Designing a minibinder for the PC4 protein of Medicago truncatula

What should a binder offer a lysine that sits at the heart of a binding site, with more positive charge close by? That lysine belongs to the transcriptional coactivator p15 (PC4 protein) from Medicago truncatula, and the binder is a minibinder of 73 residues. Nothing here has been measured: the structures are modelled, and every comparison rests on a computed judgment of the interface.

Target sequence: MSSNNYEYICPNHRLIRNLGGNGTMVTIQYSGVKLVSIRRFHWVKGERRPSKGISLTVQQWLNLKKNMDAIEKAYHERSAYSESDPDDEIVVCDLGSSKDGHKMVCVKSWKKQIRIDIRECYFEDGIRKNGRKGISLPMKRWIKLRSCIRQIDNAVDKELRKLRKLQKH

Starting design: QRRKTREEREEEEDDELLIKNPLTPAEFAAFRVAEAEFLRAHGLTPDSERTPAHYAAFDRFLSDFLRRTLESR

Co-folded model of the target and the binder:
Amino acid sequence: MSSNNYEYICPNHRLIRNLGGNGTMVTIQYSGVKLVSIRRFHWVKGERRPSKGISLTVQQWLNLKKNMDAIEKAYHERSAYSESDPDDEIVVCDLGSSKDGHKMVCVKSWKKQIRIDIRECYFEDGIRKNGRKGISLPMKRWIKLRSCIRQIDNAVDKELRKLRKLQKH
Amino acid sequence: QRRKTREEREEEEDDELLIKNPLTPAEFAAFRVAEAEFLRAHGLTPDSERTPAHYAAFDRFLSDFLRRTLESR
């Protein structure tokens, strides 16, 4: 029996892994259901508060896991051609629908660095546009996210098992 | 306002180095080989649950790998 008591961060967040630097963390988020959250947290008066990031349903987390090799391949592809146009991006995968659009993984330039961007996108007049909710990961933080896949899976194991049963039927 | 720890400052320094010097595909492949060796040396597989000590060791390994790789170019 796994007895994982994840560290309290703030209301509705339990720590899985600090991805380093600027307070970017992977947490289990509770908002009526369990979500896998990848987001920044900042300090306010000695307390952590959630900031910009993305929350994934367990199905969307599963879709992210399935695409991790493709994401890294796209990172290397984009890095070879990194300086031509800051708006050029490689769209890697769709993690699944949200209420107003899709959660997408793209590799693009941001602040003169190639980043793995996980973000809500929406459509306006048939054109896909990037939304405000998302997180842009440098390769170092991406590697740290990949290092904690098992801990994330353990935290949502019950939900993963339910999804596997539904998908086999 | 909370002041940054030493670890936070070191992480920012590493991030600045990588902004100017993204890893090549060959360097990333070398990282994957080194990562597999790290796991084996610590009695871990990809499916192993990691302790806080494992994460601390991995963070040192990762920082060391990145710095050595960039210095050896």

The lysine is the target's Lys140, on a helix with Arg141, Lys144 and Arg150. In the starting model, the binder's helix 1 brings Glu11, Asp14 and Asp15 to this basic surface, and helix 3 adds Asp59. Phe28, Phe31 and Phe58 pack around the target's Ile143, while a binder loop, residues 47 to 50, lies near the end of the same target helix. Each variant below is compared with the current lead, which at first is the starting design.

1. What happens if charge is reversed at two places, as in E11K/R50E? In helix 1, Glu11 packs on the target's Gly20, Gly21 and Lys140 and forms salt bridges with Lys140 and Lys144. Arg50, in the loop, packs on Ser147. Prediction: the variant is expected to reduce affinity by a wide margin, and the starting design stays the lead. The model settles on no reliable placement, so new contacts cannot be read. Lysine at 11 would probably repel the target's lysines, though the two substitutions are not separated.

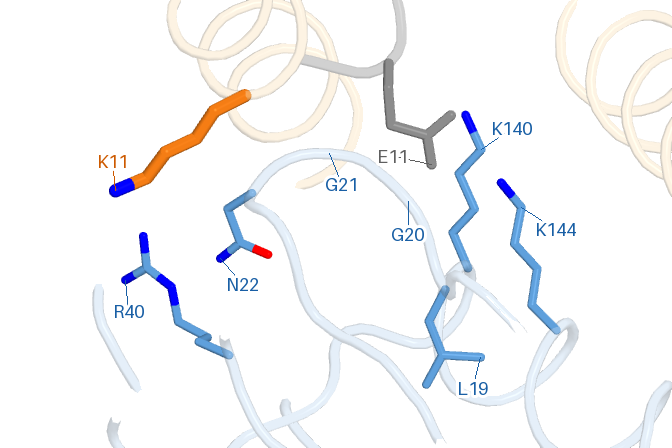
Close-up of E11K laid onto the earlier design's pose, with the old side chain gray, the new one orange and target residues including Gly20, Gly21, Lys140 and Lys144 blue. Here and below, any dashes link polar atoms that lie close in one sampled model; the text counts only contacts that most of the models share.

2. Can a large basic side chain replace an aromatic one, as in Y55R? Tyr55, in helix 3, packs on the target's Arg17, Cys148 and Gln151, and also hydrogen-bonds to Gln151. Prediction: the variant underperforms in silico, and the lead is unchanged. Arg55 still packs on Arg17, but now sets like charge beside it, and the contacts with Cys148 and Gln151 are gone. Repulsion from Arg17 is a likely contributor.

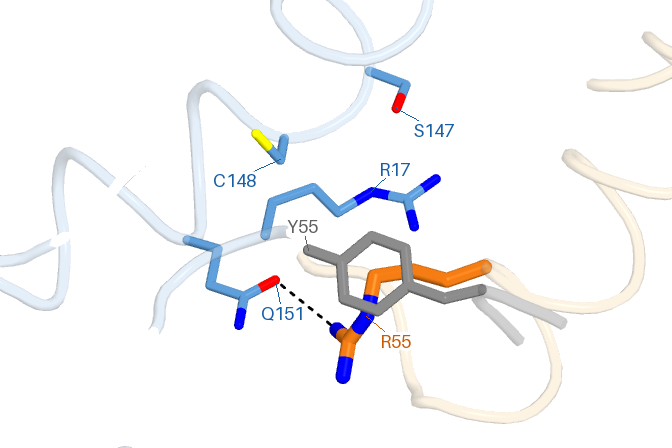
Close-up of Y55R with the target's Arg17, Ser147, Cys148 and Gln151.

3. If the charge is kept and the side chain merely lengthened, does anything change? The variant is D14E/D59E. Asp14, in helix 1, packs on Lys140 and pairs with it in a salt bridge; Asp59, in helix 3, forms salt bridges with Arg17 and Lys144. Prediction: predicted affinity is lower, and both aspartates stay. The salt bridges survive, and Glu59 even packs on Lys144, but Leu62 of the binder loses its packing on Lys140. Charge alone therefore does not explain the result; the extra length may fit less well.

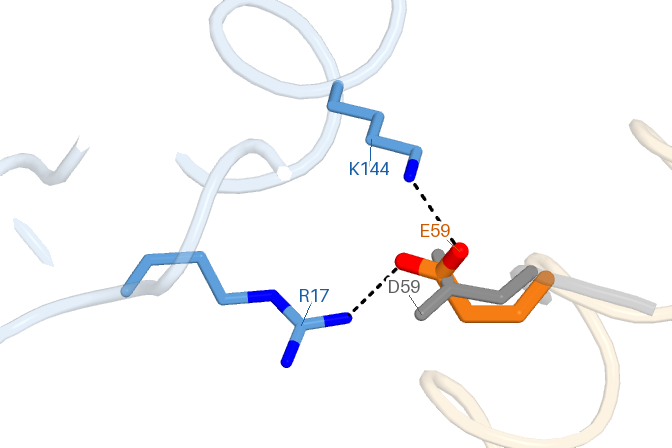
Close-up of D59E with the target's Arg17 and Lys144.

4. What does a bulkier loop residue do when paired with a new charge in helix 3? In L23W/L62K, Leu23 has only slight contact with the target's His76, whereas Leu62 packs on Lys140, Ile143 and Lys144. Prediction: the effect is strongly negative, and neither substitution is carried forward. No dependable pose emerges. Lysine at 62 would put positive charge among lysines and give up a greasy contact, a plausible cause, but the pair cannot be untangled.

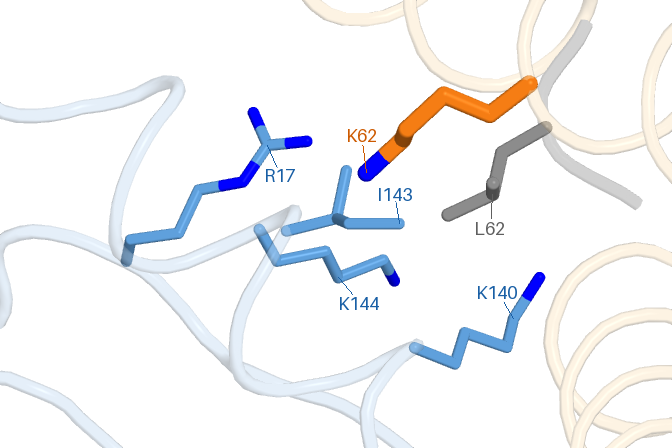
Close-up of L62K with the target's Arg17, Lys140, Ile143 and Lys144.

5. How much does one hydroxyl matter? P22A/Y55F removes it from Tyr55, which packs on Arg17, Cys148 and Gln151 and hydrogen-bonds to Gln151. It also trims Pro22, a loop residue lightly touching Tyr75. Prediction: the variant falls far behind the lead in silico, so both original residues remain. The model gives no trustworthy pose. Phenylalanine keeps the ring but cannot make the side-chain hydrogen bond, which may contribute; the share due to P22A is unknown.

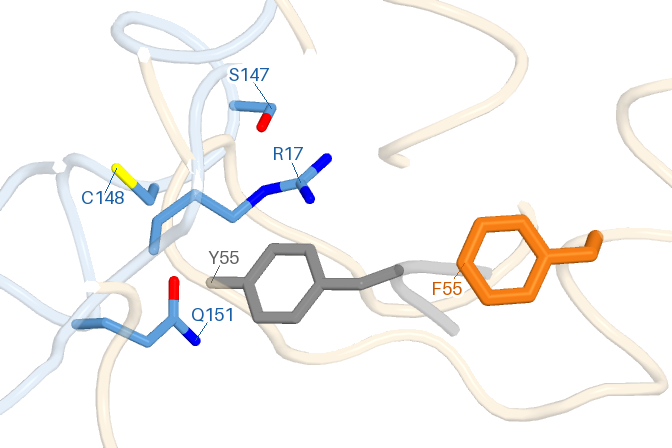
Close-up of Y55F laid onto the earlier design's pose, with the target's Arg17, Ser147, Cys148 and Gln151.

6. Is a small polar residue enough where an acid stands? D59S tests this in helix 3, where Asp59 forms salt bridges with the target's Arg17 and Lys144. Prediction: predicted affinity is much lower, and Asp59 stays. Ser59 holds no steady contact with the target, and Arg2 of the binder now lies near the like-charged Arg48. Loss of the negative charge is the likely reason, since serine cannot form either salt bridge.

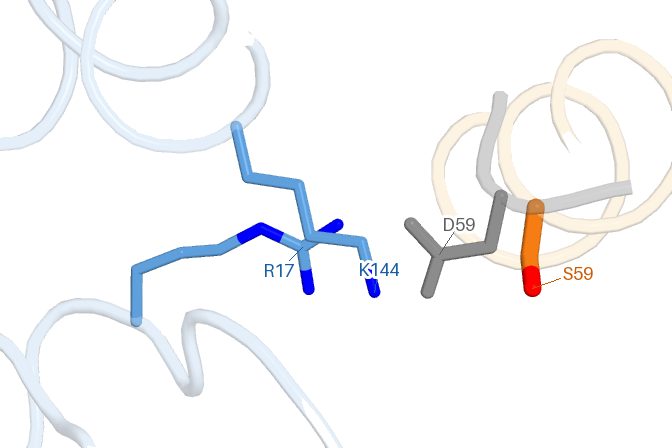
Close-up of D59S with the target's Arg17 and Lys144.

7. Should a greasy side chain facing a polar one give way to a charged one? In I19R, the residue replaced is Ile19, near the end of helix 1, which packs on the target's Gln113. Prediction: the variant outperforms the lead in silico, and I19R is carried forward. Arg19 makes only slight contact with Lys112 and Gln113, so the contacts explain little. Arginine may simply suit these polar surroundings better than isoleucine, despite the nearby lysine.

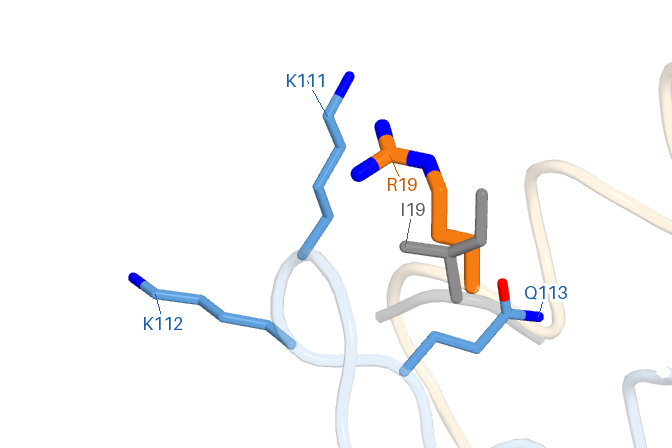
Close-up of I19R with the target's Lys111, Lys112 and Gln113.

8. With Arg19 in place, can the loop trade its acids for neutral residues? The variant is D47N/E49Y. Asp47 pairs with Arg150 through a salt bridge and a hydrogen bond from its own backbone; Glu49 packs on Ser2 and hydrogen-bonds to Asn154. Prediction: the substitutions are expected to reduce affinity, and the lead does not move. Asn47 keeps only a light touch on Arg150, while Tyr49 packs on Gln151. The lost charge pairing at 47 is one plausible cause, though the two changes came together.

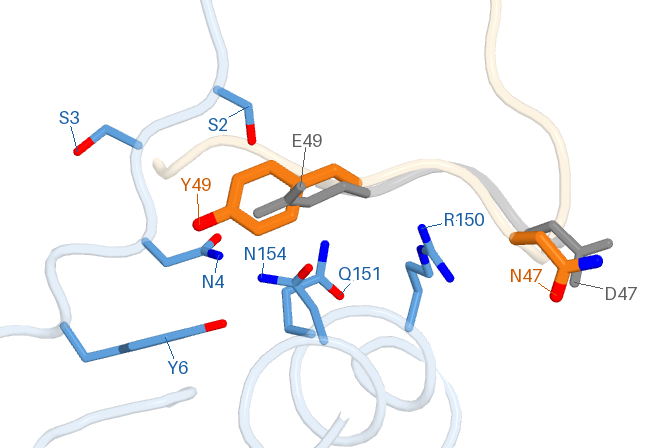
Close-up of E49Y and D47N with target residues including Ser2, Asn4, Arg150, Gln151 and Asn154.

9. What if an acid in helix 1 becomes its neutral near-twin? D15N acts on Asp15, which forms salt bridges with the target's Lys140 and Arg141. Prediction: the effect is strongly negative, and Asp15 is retained. Asn15 makes a backbone hydrogen bond to Gln113 instead. Asp14 gains a salt bridge with Lys140 and Ser63 a hydrogen bond to it, while Leu18 loses its packing there. Asparagine is close in size but uncharged, so the missing charge is the likely culprit.

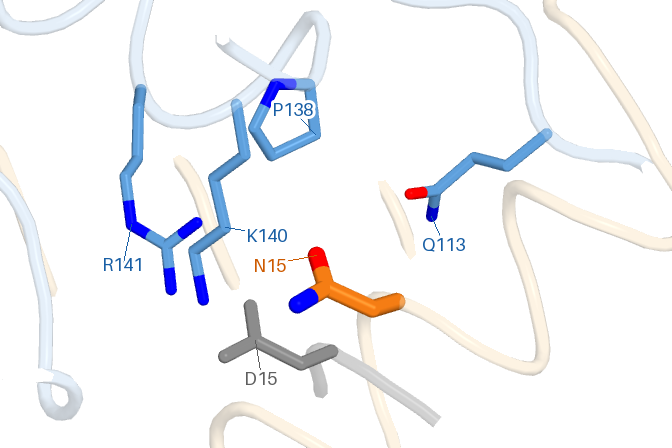
Close-up of D15N with the target's Gln113, Pro138, Lys140 and Arg141.

10. Does that same substitution fare differently when the loop changes too? D15N/D47A replaces Asp15, with its salt bridges to Lys140 and Arg141, and Asp47, with its salt bridge and backbone hydrogen bond to Arg150. Prediction: this variant also ranks far below the lead, which stands. Asn15 packs on Pro138 and makes a backbone hydrogen bond to Gln113; Ala47 only grazes Asn154. Asp14 gains a salt bridge with Lys140, but Glu11 loses its own. Two acids fewer on a basic surface plausibly weakens the predicted attraction.

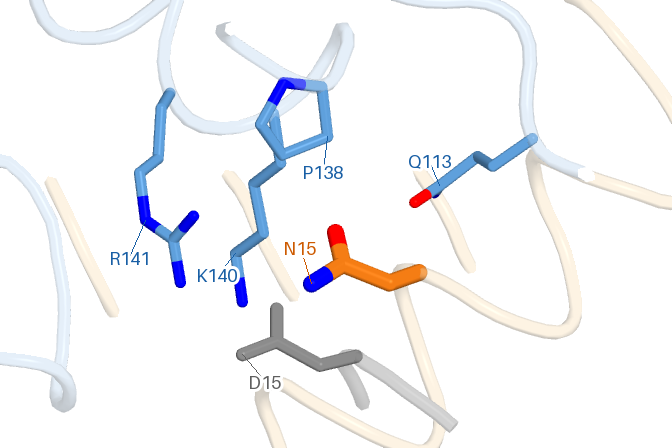
Close-up of D15N, from the variant D15N/D47A, with the target's Gln113, Pro138, Lys140 and Arg141.

11. And the loop change alone? D47A removes the side chain that forms a salt bridge with Arg150, at a position whose backbone also hydrogen-bonds to that arginine. Prediction: predicted affinity is lower, and Asp47 remains in the lead. Ala47 is left with slight contact to Arg150, and Phe28 swaps packing on Ile143 for packing on Tyr75. Alanine cannot replace the lost charge, which probably accounts for some of the drop.

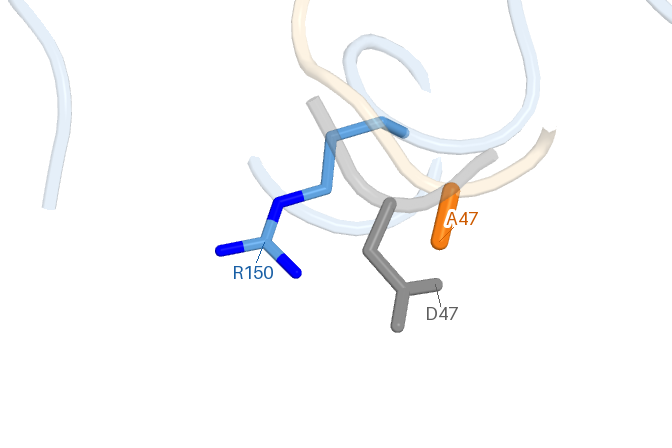
Close-up of D47A with the target's Arg150.

12. Could a compact ring do the work of an aromatic one? Y55P tests it in helix 3, where Tyr55 now packs on Arg17 and Cys148. Prediction: the variant underperforms by a wide margin in silico, and Tyr55 stays. Pro55 scarcely reaches Arg17. Asp14 gains a salt bridge with Lys140, but the loop loses hydrogen bonds from Asp47 to Arg150, Glu49 to Asn154 and Arg50 to Ser147. The smaller, non-aromatic side chain probably leaves too little contact.

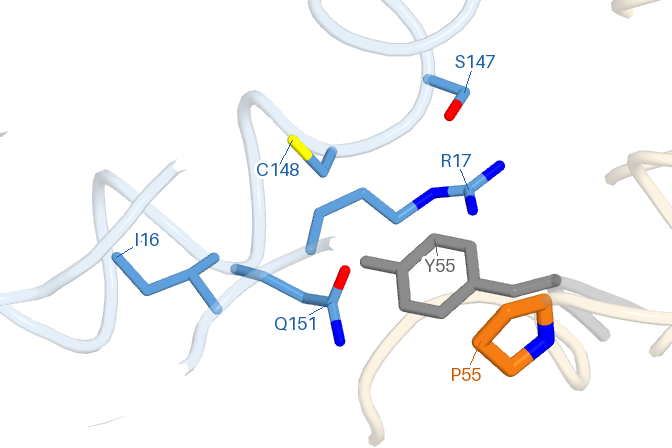
Close-up of Y55P with the target's Ile16, Arg17, Ser147, Cys148 and Gln151.

13. What if Glu11 gives way to proline while the loop takes a histidine? In E11P/E49H, Glu11 packs on Gly20, forms salt bridges with Lys140 and Lys144 and makes a backbone hydrogen bond to Lys140. Glu49 packs on Ser2 and hydrogen-bonds to Asn154. Prediction: the variant is expected to reduce affinity, and neither change is kept. The whole pose shifts: Pro11 packs on Gly21, His49 lightly meets Asn5, and Asp15 trades its salt bridge with Lys140 for one with Arg115. Proline offers the lysines no charge, a possible factor, but the pair shares the result.

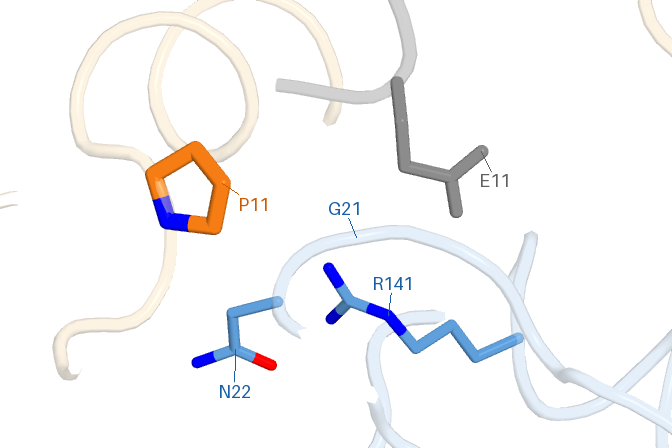
Close-up of E11P, with the old binder laid onto the new pose, and the target's Gly21, Asn22 and Arg141.

14. Can the loop arginine be cut back while a new one appears in helix 2? E35R/R50A changes Glu35, which has no lasting target contact, and Arg50, which packs on Ser147 and hydrogen-bonds to its backbone. Prediction: predicted affinity is much lower, and the lead is untouched. No pose can be relied on. Alanine at 50 cannot make that side-chain hydrogen bond, yet E35R may matter equally.

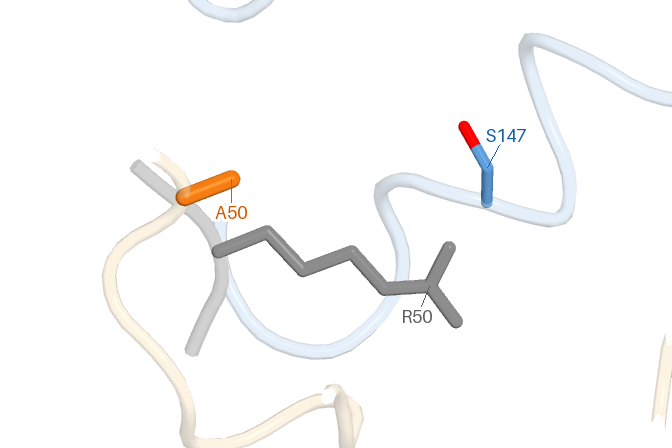
Close-up of R50A laid onto the earlier design's pose, with the target's Ser147.

15. What if D47A returns with a partner, E27D? Glu27, in helix 2, has no steady contact with the target; Asp47 still holds Arg150 by a salt bridge and a backbone hydrogen bond. Prediction: the variant outperforms the lead by a wide margin in silico, and both substitutions join I19R. Ala47 packs on Arg150 and makes a backbone hydrogen bond to Asn154. Asp14 gains a salt bridge with Lys140, while Asp15 loses one. Asp27 touches nothing steadily, so the contacts do not explain the gain. D47A alone was predicted to hurt on the same background, and E27D was not tried alone.

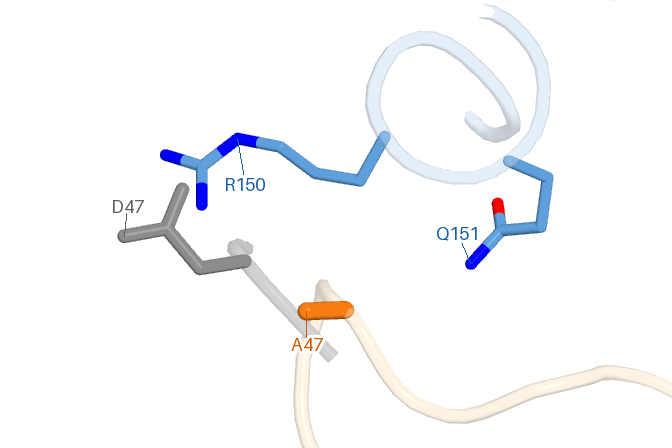
Close-up of D47A, from the variant E27D/D47A, with the target's Arg150 and Gln151.

16. Does position 11 need its charge, or only a polar group? E11S/P25H removes Glu11, which packs on Gly21 and Lys140 and forms salt bridges with Lys140 and Lys144, and replaces Pro25, which packs on His76 from helix 2. Prediction: the effect is strongly negative, and the lead holds. Ser11 only brushes Gly21 and Lys140, while His25 still packs on His76. Tyr55 gains contacts with Cys148 and Gln151, but Pro22, Leu23 and Phe28 each lose one. The missing charge at 11 is a likely reason, though P25H is not cleared.

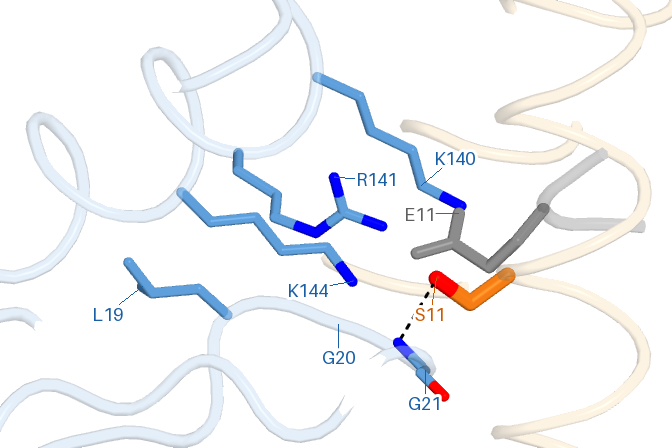
Close-up of E11S with target residues including Gly20, Gly21, Lys140, Arg141 and Lys144.

17. What happens at the rim, where contact is light? In T24Q/E35H, Thr24 lightly touches His76 from a loop, and Glu35 lightly touches Ser147 from helix 2. Prediction: predicted affinity is about the same, so the lead is kept as it was. Gln24 and His35 make the same slight contacts. Elsewhere Arg32 loses its salt bridge with Glu72, while Leu23 gains packing on Met139. Side chains that touch so little probably have little to lose.

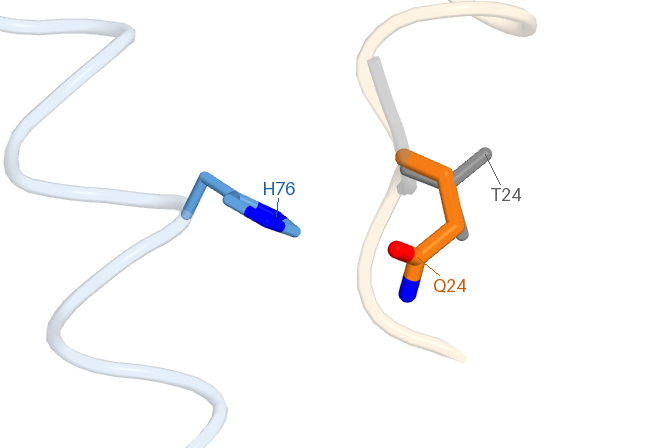
Close-up of T24Q with the target's His76.

18. Would an aromatic residue serve better than an arginine caught between opposite charges? R32Y/R50T replaces Arg32, in helix 2, which forms a salt bridge with Glu72 but sits near the like-charged Arg146, and Arg50, which packs on Gln151. Prediction: the variant underperforms in silico, and both arginines stay. Tyr32 hydrogen-bonds to Glu72 and Arg146 and packs on the latter; Thr50 barely meets Gln151. Loss of the charge pairing with Glu72 may outweigh the new contacts, but R50T could also be responsible.

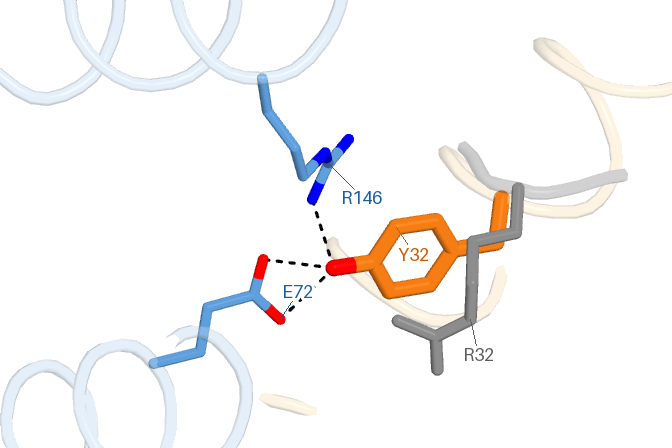
Close-up of R32Y with the target's Glu72 and Arg146.

The best design overall is therefore the one from the fifteenth trial, carrying I19R/E27D/D47A. It is predicted to bind far better than the starting design, though whether it truly binds is unknown.

Final design: QRRKTREEREEEEDDELLRKNPLTPADFAAFRVAEAEFLRAHGLTPASERTPAHYAAFDRFLSDFLRRTLESR

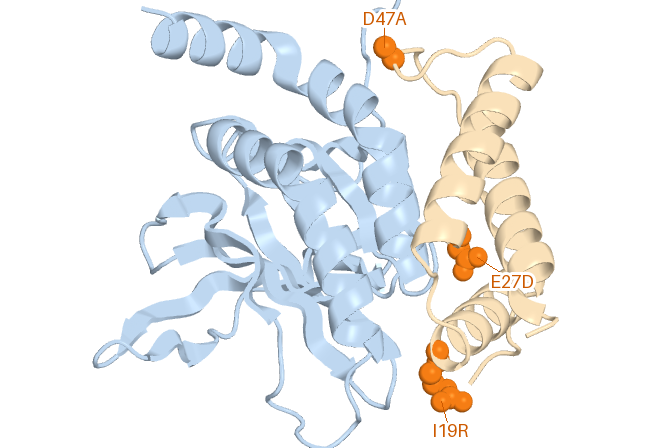
The whole final complex, with the target pale blue, the binder pale orange and the side chains that differ from the start shown as orange spheres.

What does this target want from a binder? The predictions favor acids facing its basic surface. The clearest cases are Asp15 and Asp59, where a neutral residue alone costs a great deal. Glu11 looks similar, since lysine, proline and serine all do worse there, though always beside a second change. Lengthening Asp14 and Asp59 together is also unfavorable, so an acid's size may matter as well as its charge.

Position 55 favors tyrosine: arginine and proline each do worse alone, and phenylalanine fails in company with P22A. Leucine at 62 suits the patch formed by Lys140, Ile143 and Lys144, and the one test of lysine there, made alongside L23W, goes badly. Phe28, Phe31 and Phe58 supply greasy packing nearby but were never varied.

At 19, arginine is favored over isoleucine, for reasons the contacts leave open. At 47, alanine is favored only together with Asp27; by itself it is predicted to hurt. Arginine at 32 and 50 seems worth keeping, with the caution that both were tested only in pairs. The light contacts at 24 and 35 tolerate glutamine and histidine, so there is probably little to gain there. Above all, avoid stripping away the acids that face the lysines and arginines, or placing new positive charge among them without testing it; Arg19 shows that the second rule has exceptions.